The starting design was a nanobody (VHH) of 125 residues, set against a mostly helical face of an Asp23/Gls24 family envelope stress response protein from Actinomycetes. All structures and binding effects described here were computed, and none was measured.

Target sequence, possibly one domain of the protein: MPSYRVTLVVGALAPGVAPASVLPAARDAALELAVVEASDVQVVSGQARLVVRFAAESRELARQIGGHVASTVGTIAEVESWRITERVKSAWL

Starting nanobody: QVQLQESGGGLVQPGSSLRLSCAASGFTFSEHPMHWVRQAPGKGPEWVSIITKSSIFTNYATSVKGRFSISRDNPSKTLYLQMNSLRPEDSAVYYCARGRGGVESFPSVDAVDYRGQGTQVTVSS

The predicted pose of the binder on its target:
């Protein structure tokens, strides 16, 4: 089964939201729909990015799963953008 | 102890509407995605719809998209399927099913771990 990543660029948190709760929310949202392979937080140019890797049968399904993750995180933080990439050999496209 | 009880099926004419209900007990309903699965005589089970635990995401099999609507009420531990513009090919036993989470990706009948006894829907001209 192909491996995908949803990468979310996260802005301001909603009032009262603990920063440590945001990645678990993203991971749990993905777990509702798919096998989750990994999750991580990256900081790029001072901005947080949430990365959730999951298995899906197609890019179209992966986009739906990633959209659900983004919508879920959007209830507790600003999601400035998100994208889906697929693992192809050693690259993410 | 997981129990799912479907109701609301019946015999109707094409173009009719039906609303299915599913009463859940024996588990924390609000912590699970829920599905509808159907099975026509002589056929394998067919995945119909999913709703996530907070209702943020719903999706449907292509054959029912635009006609069926899934919803849930977590306080009453009830799952619903509103079926509009029913067709003869919708005739099946409909099952309320609990999502396994993290074991198989939707849309698949393998994404569920428990289902109820089912309710018969028959659409006949």
């Amino acid at each position: 089964m192909p491996s995908y990543r949803v990468t979310l660029v996260v802005g301001a948190l909603a009032p009262g939201v603990a920063p440590a709760s945001v990645l678990p929310a993203a991971r749990d949202a993905a777990l509702e729909l798919a096998v989750v392979e990994a999750s991580d937080v990256q900081v790029v140019s001072g901005q947080a990015r949430l990365v959730v890797r999951f298995a899906a049968e197609s890019r179209e399904l992966a986009r739906q799963i990633g959209g659900h993750v983004a919508s879920t995180v959007g209830t507790i933080a600003e999601v400035e953008s998100w994208r889906i990439t697929e693992r192809v050999k050693s690259a993410w496209l | 102890q997981v129990q799912l009880q479907e109701s609301g099926g019946g015999l109707v004419q094409p173009g009719s509407s039906l609303r299915l209900s599913c009463a859940a007990s024996g588990f924390t309903f609000s912590e699970h995605p829920m599905h509808w699965v159907r099975q026509a005589p002589g056929k394998g089970p067919e995945w119909v719809s999913i709703i996530t635990k907070s209702s943020i995401f719903t999706n449907y099999a292509t054959s029912v998209k635009g006609r069926f609507s899934i919803s849930r009420d977590n306080p009453s531990k009830t799952l619903y399927l509103q079926m509009n513009s029913l067709r003869p090919e919708d005739s099946a036993v409909y099952y309320c099913a609990r999502g396994r989470g993290g074991v198989e990706s939707f849309p698949s009948v393998d994404a569920v771990d428990y289902r109820g006894q089912g309710t018969q829907v028959t659409v006949s001209s």

Residues are numbered sequentially along each chain, without an antibody numbering scheme. In the binder's CDR2, Thr52 lay against target Glu32, Leu33 and His68, Ile56 against His68 and Thr72, and Phe57 against Leu33, Gln64 and His68. Binder Lys53 made a backbone hydrogen bond to target Glu32, and binder Asn59 hydrogen-bonded to target Gln64. From CDR1, Pro33 also touched target Glu32.

In CDR3, Gly102 and Phe106 paired their backbones with those of target Leu31 and Leu33, respectively. The Phe106 ring covered a hydrophobic patch of target Leu33, Leu61 and Ile65. Beside it, binder Ser105 met target Ala34 and Ala55, and binder Pro107 rested on target Leu61.

Each mutant was made from, and compared with, the best design so far, called the template.

## Mutant 1: G101R

G101R was predicted to bind more tightly. The glycine in CDR3 had only grazed target Leu31, whereas arginine formed a salt bridge with target Asp28 and a hydrogen bond to its backbone. Binder Lys53 also paired with Asp28, binder Val103 gained a backbone hydrogen bond with target Ala34, and binder Glu104 met target Glu57, although Phe106 lost touch with target Ile65. Charge pairing probably drove the gain, and this mutant became the template.

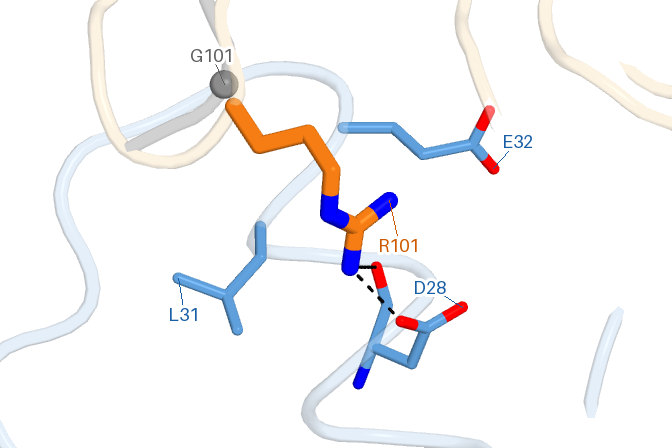
G101R near target Asp28, Leu31 and Glu32, with the old side chain in gray, the new one in orange and target residues in blue. The close-ups each come from a single predicted structure, whose polar contacts are dashed; the text goes by what most predictions agree on, which may be fewer bonds.

## Mutant 2: F57L/S105Y

F57L/S105Y was predicted to be very harmful. In the template, binder Phe57 spanned target Leu33, Gln64 and His68, and binder Ser105 shared a backbone hydrogen bond with Leu33. The mutant could not be placed reliably. Either the lost ring in CDR2 or the added bulk in CDR3 may have been responsible.

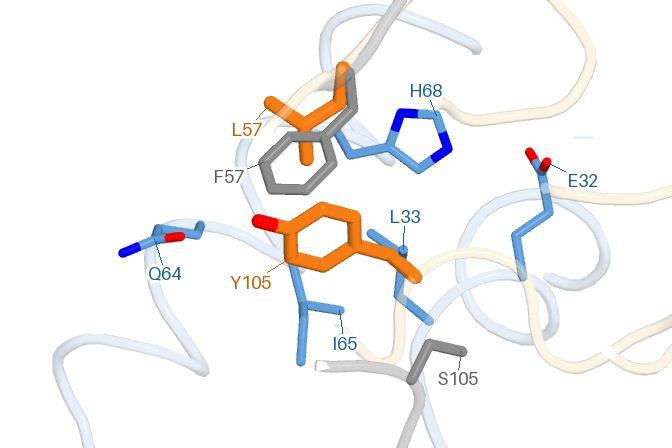
F57L/S105Y laid onto the template's pose, with target Glu32, Leu33, Gln64, Ile65 and His68.

## Mutant 3: P33A

P33A was predicted to be harmless, leaving binding about the same. The CDR1 proline had rested against target Glu32, which alanine hardly reached, so this contact seemed to matter little. The template kept its proline.

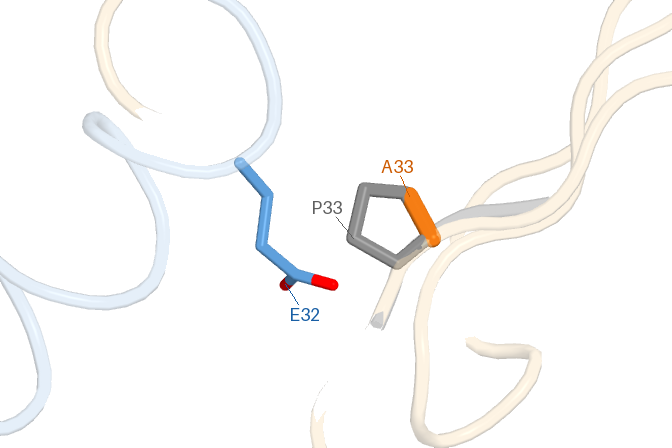
P33A beside target Glu32.

## Mutant 4: S54R/S105N

Tighter binding was predicted for S54R/S105N. In CDR2, Ser54 had lacked a steady partner, but the longer arginine hydrogen-bonded to target Thr75, and nearby Ile56 gained contact with target Ser71. In CDR3, Asn105 kept serine's contacts with target Leu33 and added a hydrogen bond to the backbone of target Glu32. Either mutation could have contributed, and both entered the template.

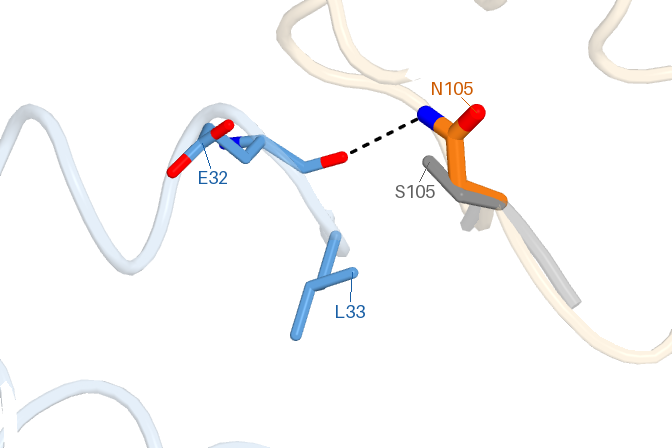
S105N with target Glu32 and Leu33.

## Mutant 5: R101P

R101P was predicted to bind more weakly. Proline gave up the salt bridge to target Asp28 and found no lasting contact of its own. Binder Val103 and Asn105 also lost their hydrogen bonds to the target backbone, suggesting that the arginine had helped hold the CDR3 loop in place.

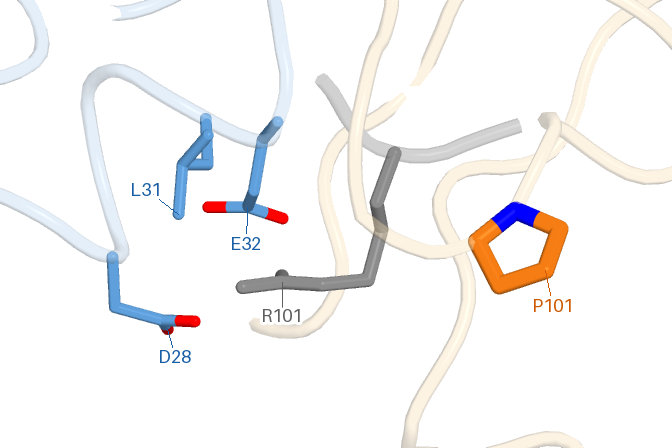
R101P with target Asp28, Leu31 and Glu32.

## Mutant 6: T52M

T52M was predicted to bind far more weakly. The short CDR2 threonine had nestled among target Glu32, Leu33 and His68. Methionine gave no dependable model of the complex, perhaps because its longer side chain did not fit that space.

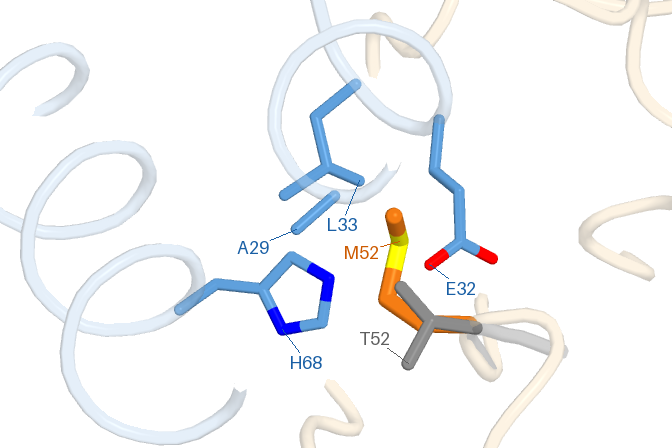
T52M laid onto the template's pose, with target Ala29, Glu32, Leu33 and His68.

## Mutant 7: F106L

F106L was predicted to be harmful. Leucine at this CDR3 position still touched target Leu33, Leu61 and Ile65, but no longer reached Gln64. Being hydrophobic was apparently not enough, and the broader phenyl ring probably covered the patch better.

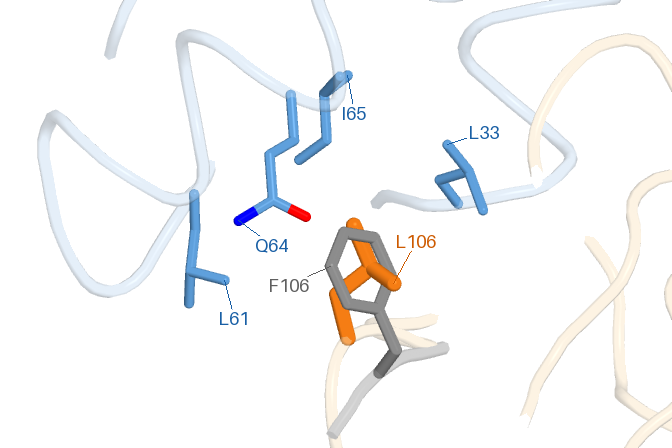
F106L with target Leu33, Leu61, Gln64 and Ile65.

## Mutant 8: I56T/R101P

Much weaker binding was predicted for I56T/R101P. Binder Ile56 had lain along target His68, Ser71 and Thr72, whereas threonine only brushed His68. Proline again removed the salt bridge to target Asp28, and binder Arg54 and Val103 lost their hydrogen bonds. Since R101P alone had cost less, the smaller, more polar residue at 56 probably added to the damage.

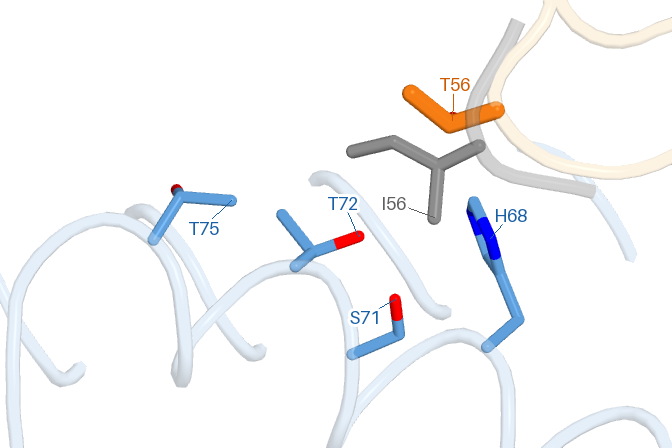
I56T with target His68, Ser71, Thr72 and Thr75.

## Mutant 9: R54T

R54T was predicted to bind more weakly. Threonine lost the hydrogen bond to target Thr75, and binder Ile56 slipped off target Ser71. Because Asn105 was still present, this mutant supported a separate contribution from Arg54, probably through its long reach from CDR2.

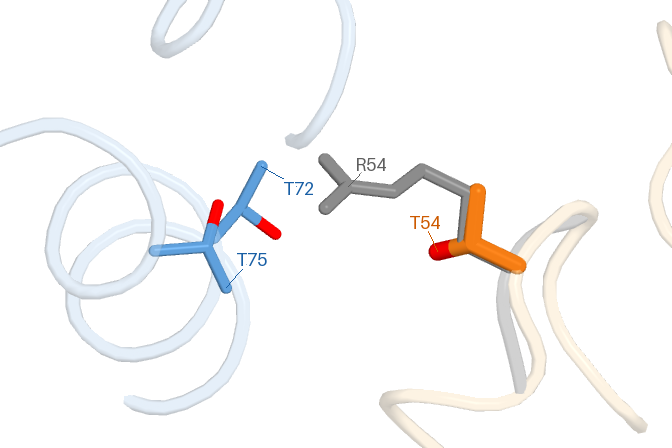
R54T with target Thr72 and Thr75.

## Mutant 10: R101N/F106W

R101N/F106W was predicted to be very harmful. The neutral asparagine lost the salt bridge to target Asp28 and only skimmed Leu31 and Glu32. Tryptophan retained target Leu33, Leu61 and Gln64 but lost Ile65, while binder Val103 and Asn105 lost their backbone pairing with the target. The cost could not be divided between the two CDR3 mutations.

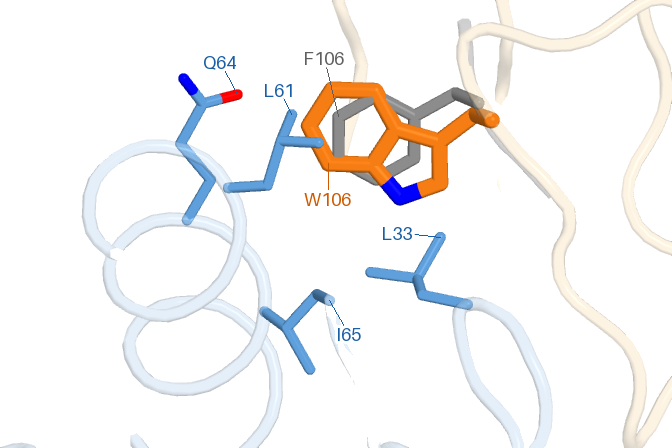
F106W with target Leu33, Leu61, Gln64 and Ile65.

## Mutant 11: R101G

R101G, which restored the starting residue, was predicted to bind more weakly. The salt bridge to target Asp28 gave way to faint contact with Leu31 and Glu32, and binder Val103 and Asn105 lost hydrogen bonds. Flexible glycine and rigid proline had now both fallen short, pointing to the missing arginine side chain as the shared cause.

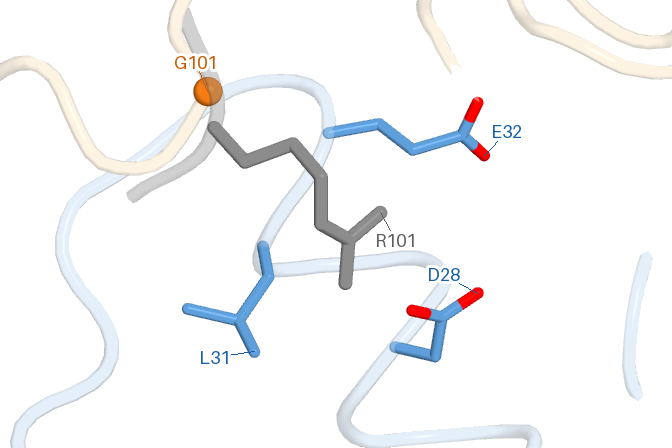
R101G with target Asp28, Leu31 and Glu32.

## Mutant 12: P33K/T52N

P33K/T52N was predicted to bind far more weakly. Both original residues had touched target Glu32, with binder Thr52 also meeting target Leu33 and His68. Lysine might have been expected to pair with the glutamate, but no trustworthy pose emerged. The tolerance of alanine at binder position 33 did not clear the larger, charged lysine, so either mutation could have been at fault.

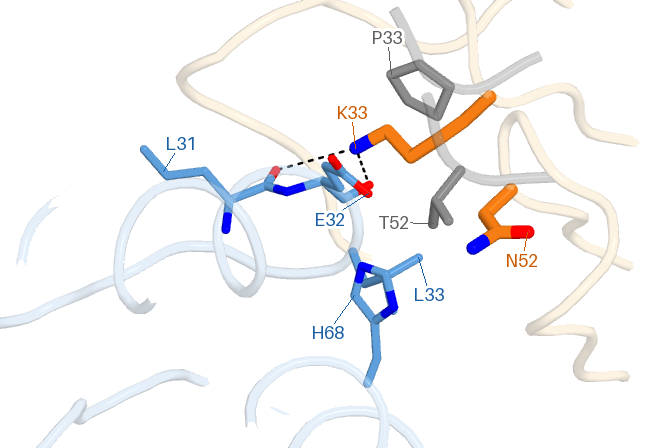
P33K/T52N with target Leu31, Glu32, Leu33 and His68.

## Mutant 13: V103E

V103E was predicted to be very harmful. The CDR3 valine had shared a backbone hydrogen bond with target Ala34, and the mutant's placement was uncertain. Glutamate has the same backbone groups, so that bond alone did not explain the result. Its negative charge may have been repelled by a site bearing target Asp28, Glu32 and Glu57.

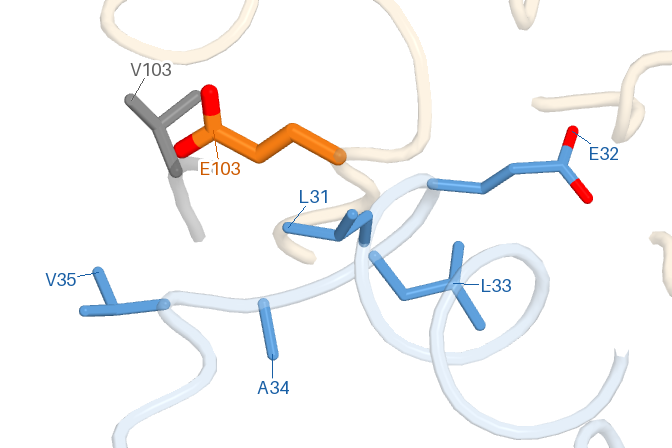
V103E laid onto the template's pose, with target Leu31 through Val35.

## Mutant 14: V103A/F106E

Far weaker binding was predicted for V103A/F106E. Binder Val103 had paired with the target backbone and Phe106 had covered the hydrophobic patch, but the mutant had no reliable pose. Burying a carboxylate against target Leu33, Leu61 and Ile65 would probably be costly, although V103A may also have contributed.

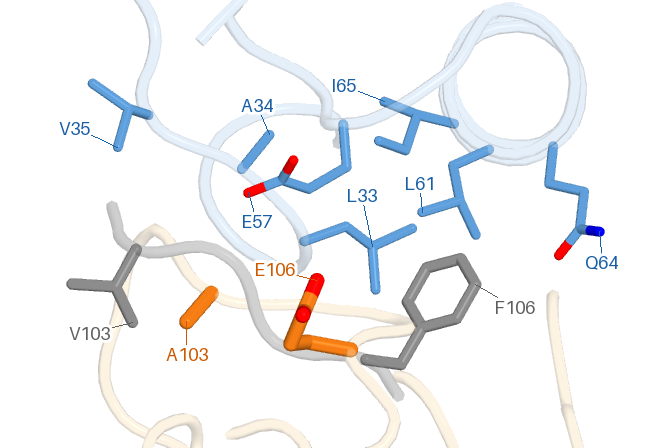
V103A/F106E laid onto the template's pose, with target residues including Leu33, Ala34, Leu61 and Ile65.

## Mutant 15: R54N/R101H

R54N/R101H was predicted to bind much more weakly. Binder Asn54 hydrogen-bonded to target Thr72 in place of Thr75, and binder His101 leaned on target Glu32 with no salt bridge to Asp28. Both residues found contacts, yet these shorter, largely neutral side chains apparently could not together replace the arginines.

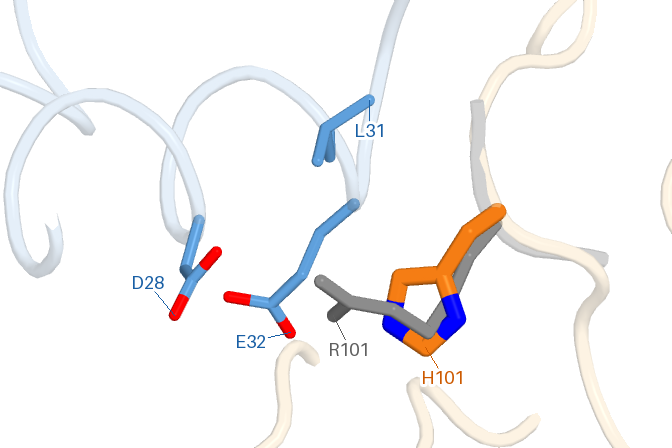
R101H with target Asp28, Leu31 and Glu32.

## Mutant 16: I56H

I56H was predicted to be very harmful. The CDR2 isoleucine had fitted along the target helix at His68, Ser71 and Thr72, and histidine left the binding mode unresolved. A flat, polar ring may have suited this surface less well than a branched aliphatic chain.

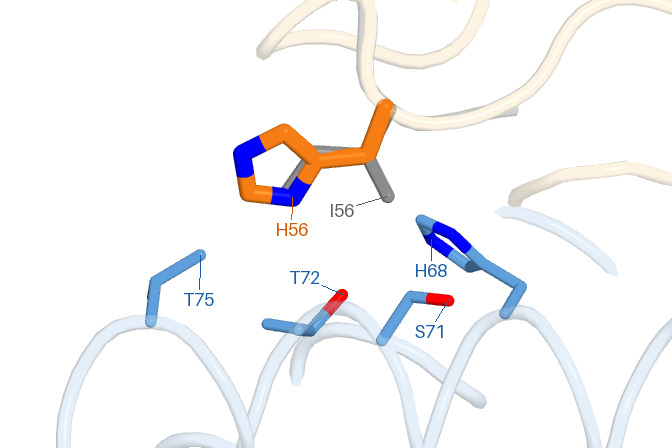
I56H laid onto the template's pose, with target His68, Ser71, Thr72 and Thr75.

## Mutant 17: F57V

F57V was predicted to bind far more weakly. The CDR2 ring had bridged target Leu33 on one helix and Gln64 and His68 on another. No convincing complex was obtained with valine, which was probably too short to span them. The earlier mutant containing F57L was consistent with this reading.

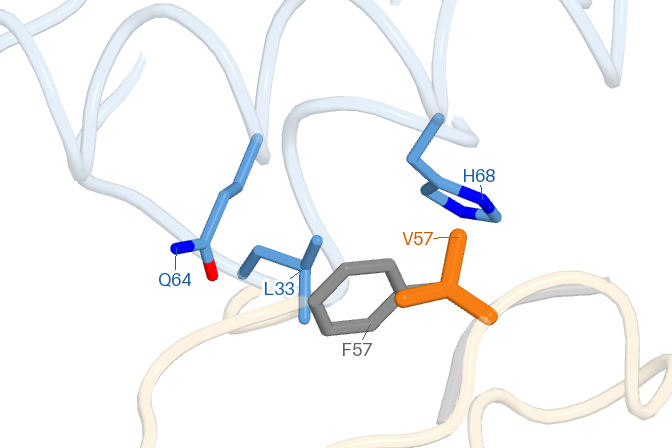
F57V laid onto the template's pose, with target Leu33, Gln64 and His68.

## Mutant 18: P107A

P107A was predicted to be helpful. Alanine lost proline's contact with target Leu61 and made no steady replacement, but other CDR3 contacts shifted. Binder Val103 moved its backbone hydrogen bond from target Ala34 to Val35, and binder Asn105 traded its bonds to target Glu32 and Leu33 for a hydrogen bond and close contact with target Glu57. Removing proline's backbone constraint may have let the loop settle more favorably. This mutant became the template.

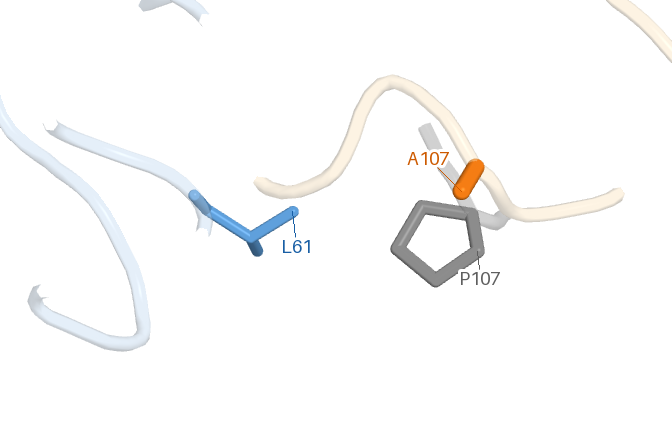
P107A beside target Leu61.

## Mutant 19: I56S/N105R

I56S/N105R was predicted to bind more weakly. Serine exchanged isoleucine's broad contact along the helix for a hydrogen bond to target His68, while arginine formed a salt bridge with target Glu57. Binder Arg54 and Asn59 lost their hydrogen bonds to target Thr75 and Gln64, and binder Glu104 left target Met1. The new polar contacts apparently did not offset these losses, though neither mutation was tested alone.

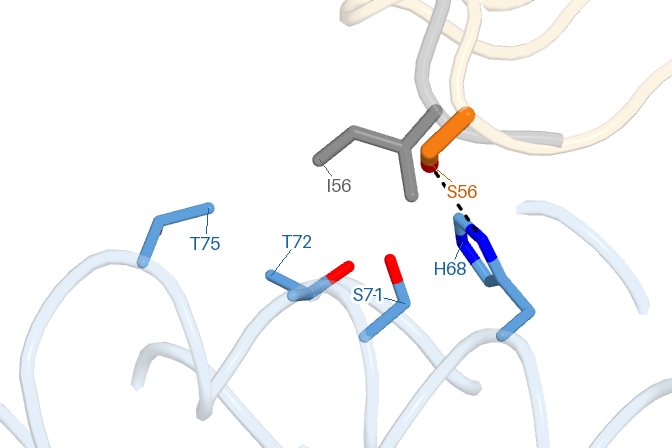
I56S with target His68, Ser71, Thr72 and Thr75.

## The best design and what the target favored

Mutant 18 was the best design overall. It carried S54R/G101R/S105N/P107A and was predicted to bind far more tightly than the start, with a confidently modelled interface.

Final sequence: QVQLQESGGGLVQPGSSLRLSCAASGFTFSEHPMHWVRQAPGKGPEWVSIITKRSIFTNYATSVKGRFSISRDNPSKTLYLQMNSLRPEDSAVYYCARGRRGVENFASVDAVDYRGQGTQVTVSS

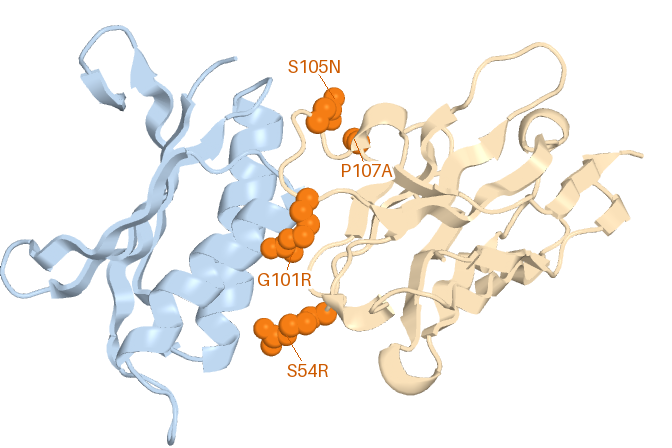
The whole final complex, with the target in pale blue, the binder in pale orange and the side chains that differ from the start as orange spheres.

The predictions favored a closely fitted, largely hydrophobic center. Phenylalanine at binder positions 57 and 106 covered target Leu33 and the neighboring helix from Leu61 to His68. A compact threonine suited binder position 52, and an aliphatic isoleucine suited 56.

Around that center they favored long polar side chains, with binder Arg101 pairing with target Asp28 alongside binder Lys53, and binder Arg54 reaching target Thr75. CDR3 did best with alanine at 107, Gly102 and Val103 bonded to the target backbone, and Asn105 facing target Glu57. Binder position 33 accepted either proline or alanine.

The predictions argued against shrinking either phenylalanine, lengthening residue 52, making residue 56 polar, replacing Arg54 or Arg101, or adding negative charge at 103. Several mutants gained a hydrogen bond or salt bridge and were still predicted to bind more weakly, so each new contact had to be weighed against those given up.